The target was a HEPN domain-containing protein from Bacteroidales, with the modelled sequence: MANKRELKRSINYICSDLFAETVAASLYDKKASKENLEALLASILIIHDDFIRRVSYPEPGLAPKAYYKAIIEDFNKQVSEIIDHIQNL

The starting nanobody, numbered sequentially along its chain, was: EVQLLESGGGEVQPGGSLRLSCAASGFYVGLFLMHWYRQAPGKQREWVSTIKINGITEYAESVKGRFTISRDNAKNTLYLQMSSLRAEDTAVYYCARSDLVKRDIEVWGQGTLVTVKP

Computed backbone of the complex, before any changes:
């Protein structure tokens, strides 16, 4: 398994990229509502903080391989939803 | 610090099989769009296969049914299983990481040569 540091670095990179892409989309797409844009940006920040915390503070008593597998799967699901929202702004 | 290193290339007879590996460092392969490309001598680099973050795979028509992309997140490694190899599959094979939204290639590997002898 890749170490915790690489996982956190990747989460930081992806969330920063999603945030930047959302801002860029808002600058070039006049149809995006302010409310939808603000909700999407807030979601990215919440997801970023949540998953960094999950990686940093694993739940005691859980098997590490299964724990991080679940984090990765859940994170990727959230990212896919964010990308869909970015593309439909 | 972000690096992709391909291996597993070599010579093979027509109809043979090879498995290419791409070891990733500096990032976690399971969180990114990952691809295989190839470049035959004198030709432009062409897309071969993609694995998305949700695990869905895509293939170029020329390799569909013969090649399988996969990843092992525990080993931080991308794979390309090639079977029923043909002379036209001779190329340098590259793994690549792209941006999740725009899909522009951000990182290339050094490449590994696959030669299918006629």
């Amino acid at each position: 398994m890749a170490n915790k540091r690489e996982l956190k670095r990747s989460i930081n990179y992806i969330c920063s990229d999603l945030f930047a892409e959302t801002v860029a989309a808002s600058l070039y797409d006049k149809k995006a509502s302010k409310e939808n844009l603000e909700a999407l940006l807030a979601s990215i920040l919440i997801i970023h903080d949540d998953f960094i915390r999950r990686v940093s503070y694993p739940e005691p008593g859980l098997a590490p391989k299964a724990y991080y597998k679940a984090i990765i799967e859940d994170f990727n699901k959230q990212v896919s939803e964010i990308i869909d929202h970015i593309q439909n702004l | 610090e972000v690096q992709l290193l391909e291996s597993g290339g070599g010579e093979v007879q027509p109809g043979g099989s090879l498995r290419l590996s791409c070891a990733a460092s500096g990032f976690y392969v399971g969180l990114f769009l990952m691809h295989w490309y190839r470049q035959a001598p004198g030709k432009q680099r062409e897309w071969v296969s993609t694995i998305k973050i949700n695990g869905i795979t895509e293939y170029a028509e020329s390799v569909k049914g013969r090649f399988t992309i996969s990843r092992d997140n525990a080993k931080n490694t991308l794979y390309l299983q090639m079977s029923s190899l043909r002379a036209e599959d001779t190329a340098v094979y590259y793994c690549a990481r792209s941006d999740l939204v725009k899909r522009d290639i951000e990182v290339w590997g050094q490449g590994t040569l696959v030669t299918v002898k006629p």

Nothing here was measured: the structures and all effects on binding came from a structure prediction model and should be read as plausible estimates.

The first round introduced Y28F/V101Y/E106L into the starting design, the initial parent. In CDR1, Tyr28 lay against the target's Ala2, Leu7 and Ile72 and shared a backbone hydrogen bond with Ser10. In CDR3, Val101 touched target Glu21 and Ile86, while Glu106 hydrogen-bonded to target Tyr13. The mutations were predicted to diminish binding greatly. No reliable binding mode emerged, so the removal of polar groups at positions 28 and 106 could not be separated from the added bulk at 101.

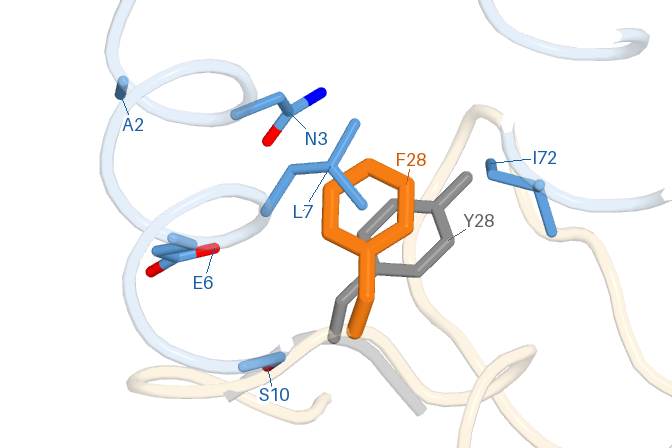
Y28F, with the old side chain in gray, the new one in orange, and target residues including Ala2, Leu7, Ser10 and Ile72 in blue. In every panel, a dashed line is a polar contact in that particular model; the discussion ignores those that don't recur across predictions.

Round two applied L31T/F32L/V101N to the same parent. Leu31 of CDR1 sat against target Leu7, Ile14 and Phe75, its neighbour Phe32 covered target Ser10, Tyr13 and Ile14, and Val101 met target Glu21 and Ile86. This variant was far inferior by the score and could not be placed on the target with confidence. Every mutation reduced nonpolar surface, which may have left the hydrophobic side chains of the target's helices poorly covered.

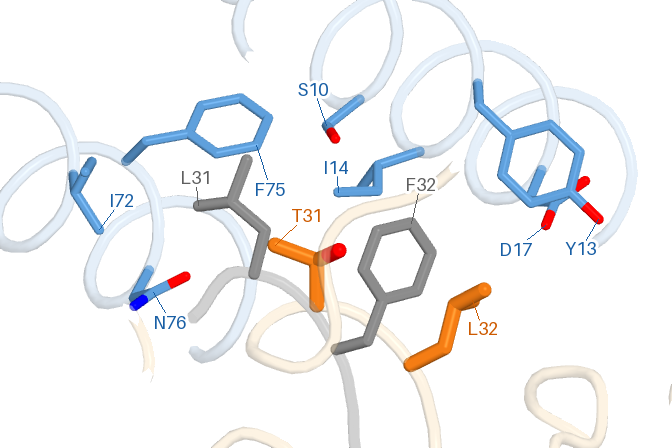
L31T/F32L beside target Ser10, Tyr13, Ile14 and Phe75.

In round three, L100W replaced the CDR3 leucine that rested on target Ile14. It was predicted to destabilize the complex severely, and the nanobody's position became uncertain. The rigid indole was possibly too large for the space that leucine had occupied.

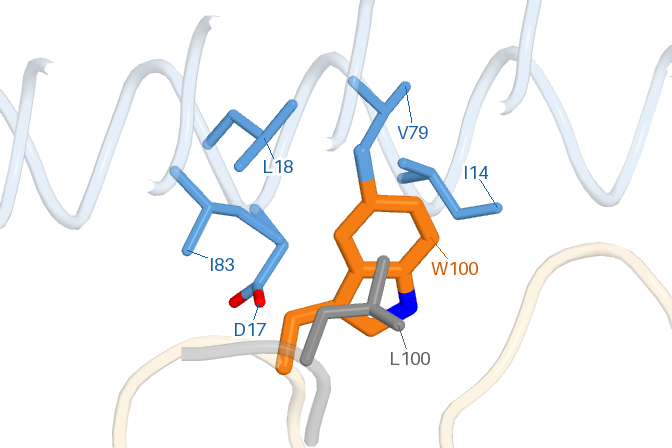
L100W with target Ile14, Leu18, Val79 and Ile83.

Round four altered consecutive CDR1 residues through G30A/L31I/F32L. Gly30 made a backbone hydrogen bond to target Asn76, Leu31 contacted target Leu7, Ile14 and Phe75, and Phe32 lay over target Ser10, Tyr13 and Ile14. Predicted binding was sharply diminished, leaving no trustworthy contacts to inspect. Alanine restricts the backbone more than glycine, isoleucine branches closer to it than leucine, and leucine lacks phenylalanine's flat ring; any of these differences could have unsettled the loop.

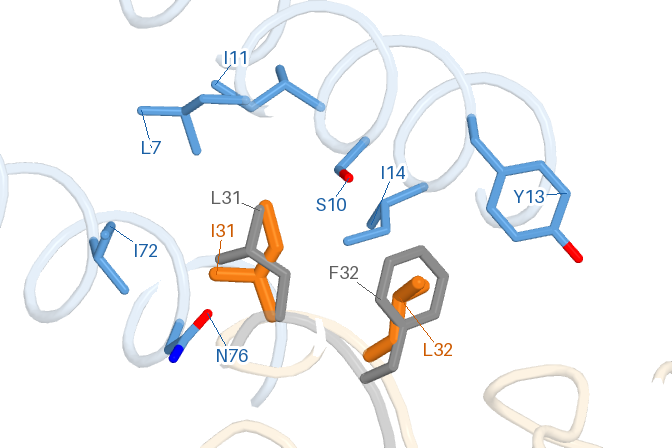
L31I/F32L near target Leu7, Ser10, Tyr13 and Ile14.

Round five tested L31F alone, at the leucine facing target Leu7, Ile14 and Phe75. By the score it was greatly inferior to the parent, and it yielded no dependable pose. Since phenylalanine is also hydrophobic, the site appeared to select for size and shape as well.

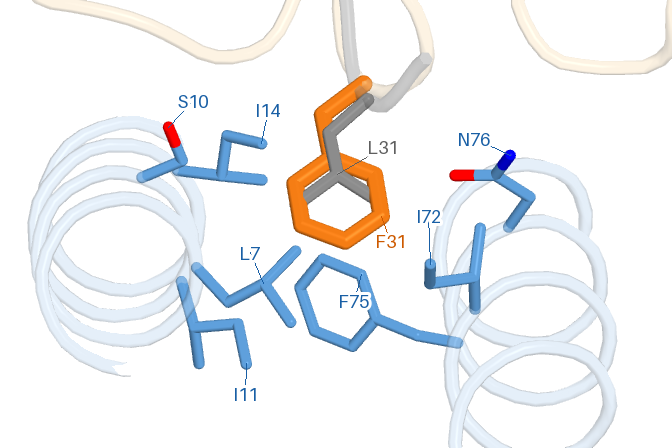
L31F among target Leu7, Ile14, Ile72 and Phe75.

Round six moved to CDR2 with I53T. Ile53 leaned on target Asn76 and Val79 and shared a backbone hydrogen bond with that asparagine. The mutation was predicted to boost binding, and the variant became the parent. Thr53 kept only the packing against target Asn76, and elsewhere the salt bridge from the nanobody's Glu1 to target Arg9 disappeared. These contacts did not explain the gain, although a small polar side chain might have been a better neighbour for the asparagine's amide.

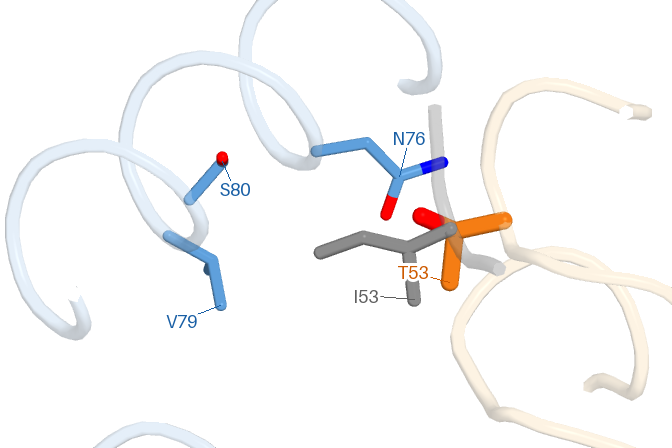
I53T beside target Asn76, Val79 and Ser80.

In round seven, T53V exchanged the hydroxyl of that threonine, which adjoined target Asn76, for a methyl group. The complex was predicted to be strongly destabilized, so threonine stayed. Valine still touched the same asparagine and has nearly the shape of threonine. With both valine and isoleucine inferior here, the preference probably reflected polarity, even though no hydrogen bond from Thr53 to the target was seen.

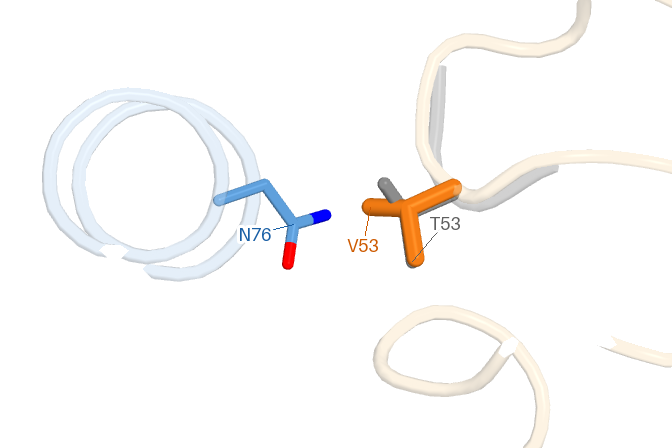
T53V next to target Asn76.

Round eight examined V101Y by itself, at a CDR3 valine that now contacted target Glu21 and Ile83. The variant was superior by the score and replaced the parent. Tyr101 kept the same partners, but contacts around it shifted: Leu100 reached target Leu18, and Arg103 formed a salt bridge with target Glu21 while Lys102 lost contact with it. The nanobody's Asp99 also no longer sat close to the acidic target residues Asp17 and Glu21. The benefit may therefore have been indirect, arising from a loop arrangement with less charge repulsion.

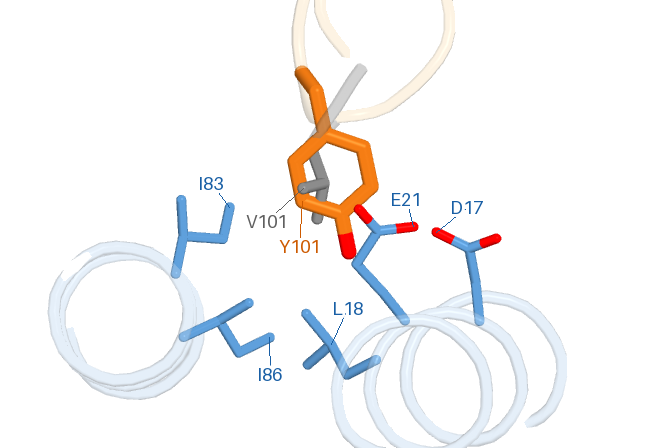
V101Y with target Asp17, Leu18, Glu21 and Ile83.

Round nine added L100Y to the I53T/V101Y parent, in which Leu100 lay against target Ile14 and Leu18. This was predicted to diminish binding markedly, and no convincing arrangement of the complex was found. Together with L100W, it suggested that the site accommodated a branched aliphatic side chain more readily than a large aromatic one.

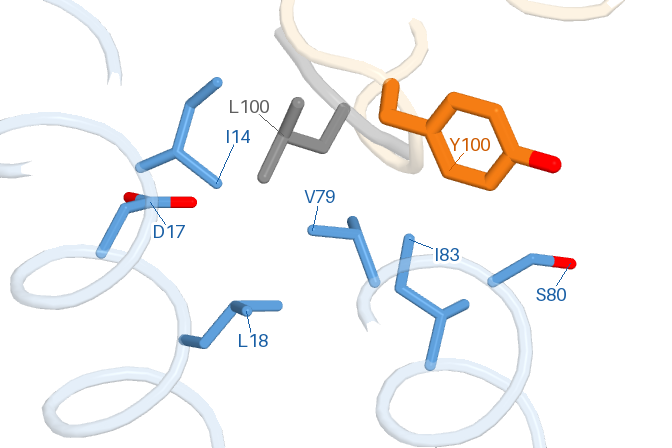
L100Y, superimposed on the parent's pose, with target Ile14, Leu18, Val79 and Ile83.

Round ten made the mutation F32H, where the CDR1 phenyl ring covered target Ser10, Tyr13 and Ile14. Predicted binding was essentially unchanged, and the parent was retained. His32 packed against target Ser10 and Ile14 and added a hydrogen bond to the serine, while the nanobody's Glu106 took up packing with target Tyr13. Leu31 lost contact with target Ile14, and Leu100 traded target Leu18 for Ile83. The new polar interaction may roughly have offset the lost hydrophobic contact.

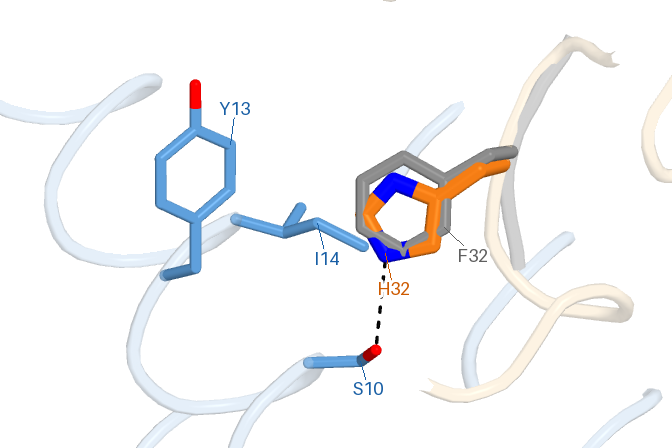
F32H against target Ser10, Tyr13 and Ile14.

Round eleven combined F32H/D99R/Y101V. In the parent, Phe32 touched target Ser10, Tyr13 and Ile14, Asp99 of CDR3 had no persistent partner, and Tyr101 met target Glu21 and Ile83. The combination was predicted to stabilize the complex and was carried forward with Thr53. Arg99 formed salt bridges with target Asp17 and Glu21, His32 again hydrogen-bonded to target Ser10, and the restored Val101 contacted target Glu21 and Ile86. Lys102 regained its contact with target Glu21 and Glu106 packed against target Tyr13, whereas the Arg103 salt bridge and the contact of Leu100 with target Leu18 were lost. A positive charge facing the acidic patch was a plausible source of the gain, but D99R was never tested alone.

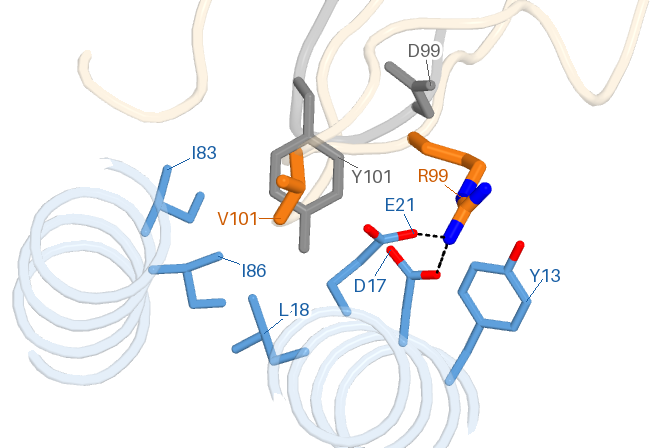
D99R/Y101V with target Asp17, Glu21, Ile83 and Ile86.

In round twelve, R99Y replaced the arginine paired with target Asp17 and Glu21. The result was far inferior by the score. Tyr99 only grazed target Tyr13 and Asp17, and its neutral ring presumably could not make up for the lost salt bridges.

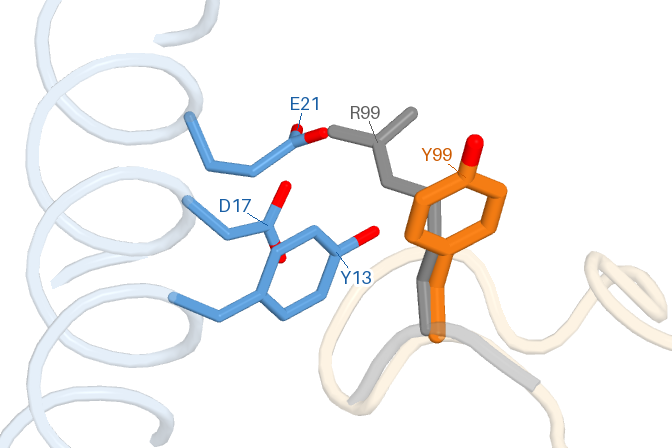
R99Y near target Tyr13, Asp17 and Glu21.

Round thirteen changed every CDR through L31Q/T53Y/V101F. Leu31 now nestled among target Leu7, Ser10, Ile72 and Phe75, Thr53 touched target Asn76, and Val101 lay against target Glu21 and Ile86. The set was predicted to destabilize the complex greatly, and its binding geometry was unresolved. An amide in the mostly nonpolar site of Leu31 may have been costly, as may either new aromatic ring.

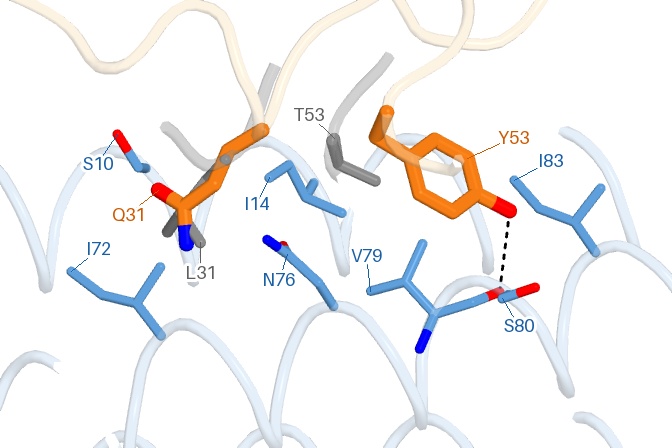
L31Q/T53Y with target Ser10, Ile72, Asn76 and Val79.

Round fourteen introduced G30D/T53N/R97N. Gly30 and Thr53 both engaged target Asn76, through a backbone hydrogen bond and packing respectively, while Arg97 of CDR3 only brushed target Tyr13. Binding was predicted to diminish steeply. Asp30 preserved the backbone bond and Asn53 hydrogen-bonded to the same target asparagine, but Asn97 made no lasting contact. Arg99 gained interactions with target Tyr13, as did Val101 with target Asp17. In CDR1, however, Gly26 and Tyr28 lost their backbone hydrogen bonds to target Glu6 and Ser10, and Leu31 left target Leu7. The loosening of this loop probably outweighed the new contacts, though no single mutation could be blamed.

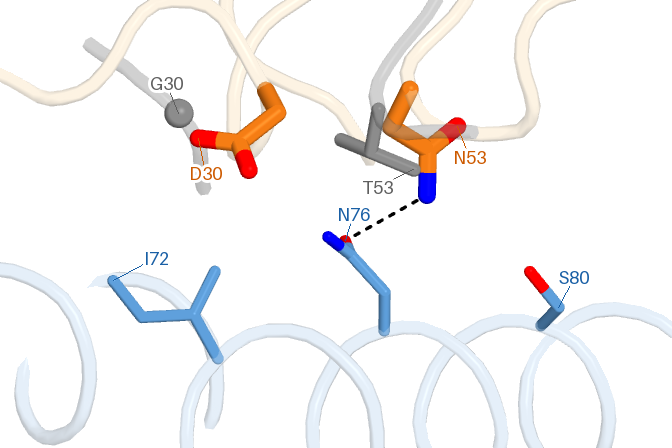
G30D/T53N beside target Ile72, Asn76 and Ser80.

Round fifteen isolated V101F, at the valine adjoining target Glu21 and Ile86. By the score, the variant was much inferior to the parent. Phe101 kept those partners and also reached target Leu18 and Ile83; in addition, His32 touched target Tyr13 and framework Ala74 made a backbone hydrogen bond with target Met1. Meanwhile, Leu31, Thr53 and Lys102 lost their respective contacts with target Ile72, Asn76 and Glu21. The ring may have gained local packing at the expense of the fit elsewhere. Bulk alone was an insufficient explanation, because tyrosine had been favored here in round eight; its hydroxyl or the different parent, then carrying Phe32 and Asp99, could have mattered.

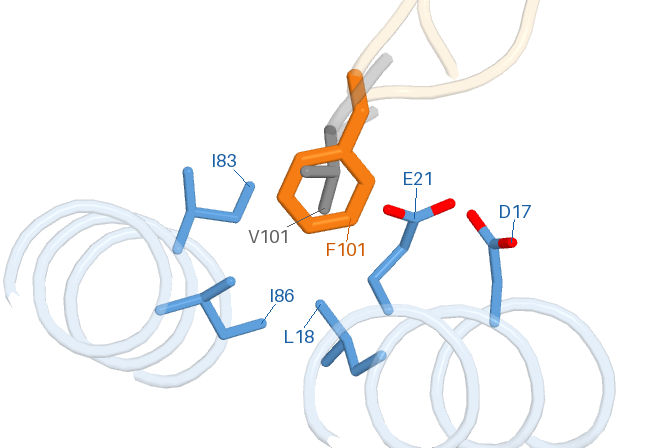
V101F among target Leu18, Glu21, Ile83 and Ile86.

Round sixteen applied G26D/L31Q/R99H. Gly26 of CDR1 made a backbone hydrogen bond to target Glu6, Leu31 contacted target Leu7, Ser10, Ile72 and Phe75, and Arg99 bridged target Asp17 and Glu21. A large destabilization was predicted, with no credible pose. Each mutation carried a possible penalty: an acid near target Glu6, a polar group in a hydrophobic site, and a mostly neutral histidine opposite the acidic patch.

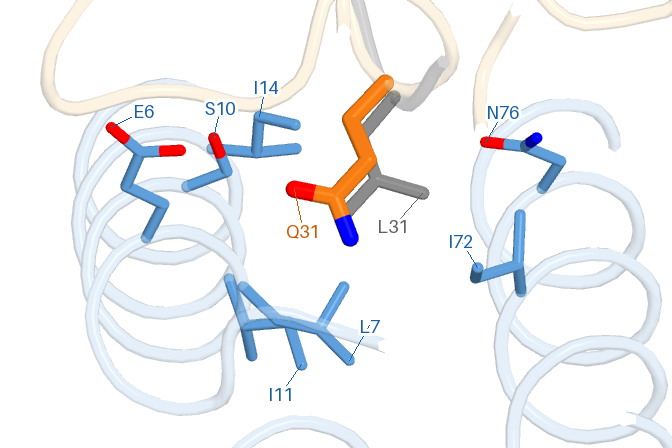
L31Q, overlaid on the parent's pose, with target Leu7, Ser10, Ile14 and Ile72.

Round seventeen placed G26Y/F27I/L31N in CDR1. Gly26 held its backbone bond to target Glu6, Phe27 made only glancing contact with target Glu6 and Ser10, and Leu31 sat among target Leu7, Ser10, Ile72 and Phe75. These mutations were predicted to diminish binding drastically, and the nanobody could not be positioned reliably. The outcome matched that of every other variant lacking Leu31, although replacing the glycine or phenylalanine might also have distorted the loop.

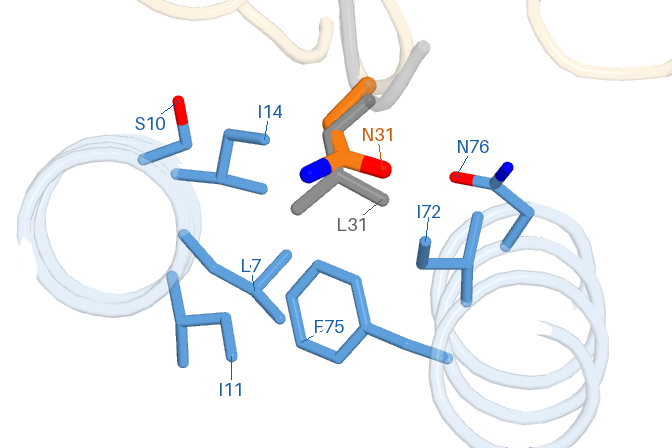
L31N, mapped onto the parent's pose, with target Leu7, Ser10, Ile72 and Phe75.

The best design overall came from round eleven. It differed from the start by F32H/I53T/D99R, was far superior to it by the score, and had a confidently predicted interface. Its sequence was: EVQLLESGGGEVQPGGSLRLSCAASGFYVGLHLMHWYRQAPGKQREWVSTIKTNGITEYAESVKGRFTISRDNAKNTLYLQMSSLRAEDTAVYYCARSRLVKRDIEVWGQGTLVTVKP

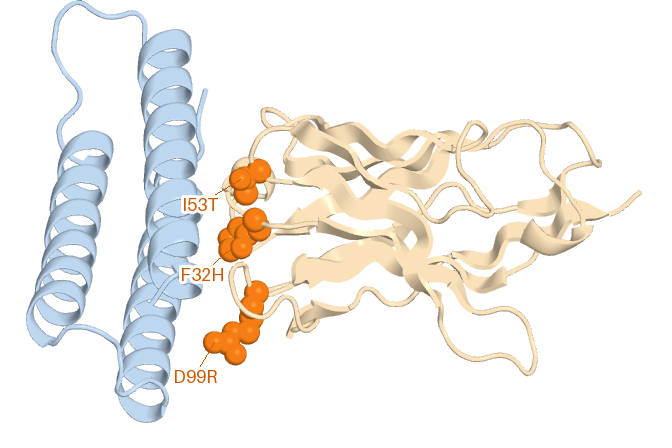
The whole final complex, with the target in pale blue, the nanobody in pale orange and the side chains of F32H/I53T/D99R as orange spheres.

Taken together, the predictions favored a binder that fitted the hydrophobic face of the target's helices closely and complemented the acidic patch beside it. Leucine was preferred at position 31, against target Leu7, Ile72 and Phe75, and at position 100, against target Ile14. Backbone hydrogen bonds involving Gly26, Tyr28 and Gly30 tied CDR1 to target Glu6, Ser10 and Asn76, supported by hydrogen bonds from the nanobody's own framework Asn76 to target Glu6 and from Glu106 to target Tyr13. Position 32 accepted phenylalanine or histidine about equally, position 53 favored the small, polar threonine, and position 99 was best served by arginine facing target Asp17 and Glu21. Position 101 allowed no simple rule: tyrosine surpassed valine alongside Asp99, whereas valine far surpassed phenylalanine alongside Arg99.

The predictions argued against aromatic replacements for either leucine, purely aliphatic side chains at position 53, and giving up the positive charge at 99. Polar residues at position 31 also appeared unfavorable, although they were only tested in combination. Additional local contacts were not rewarded when they came with a loss of packing or hydrogen bonds in CDR1.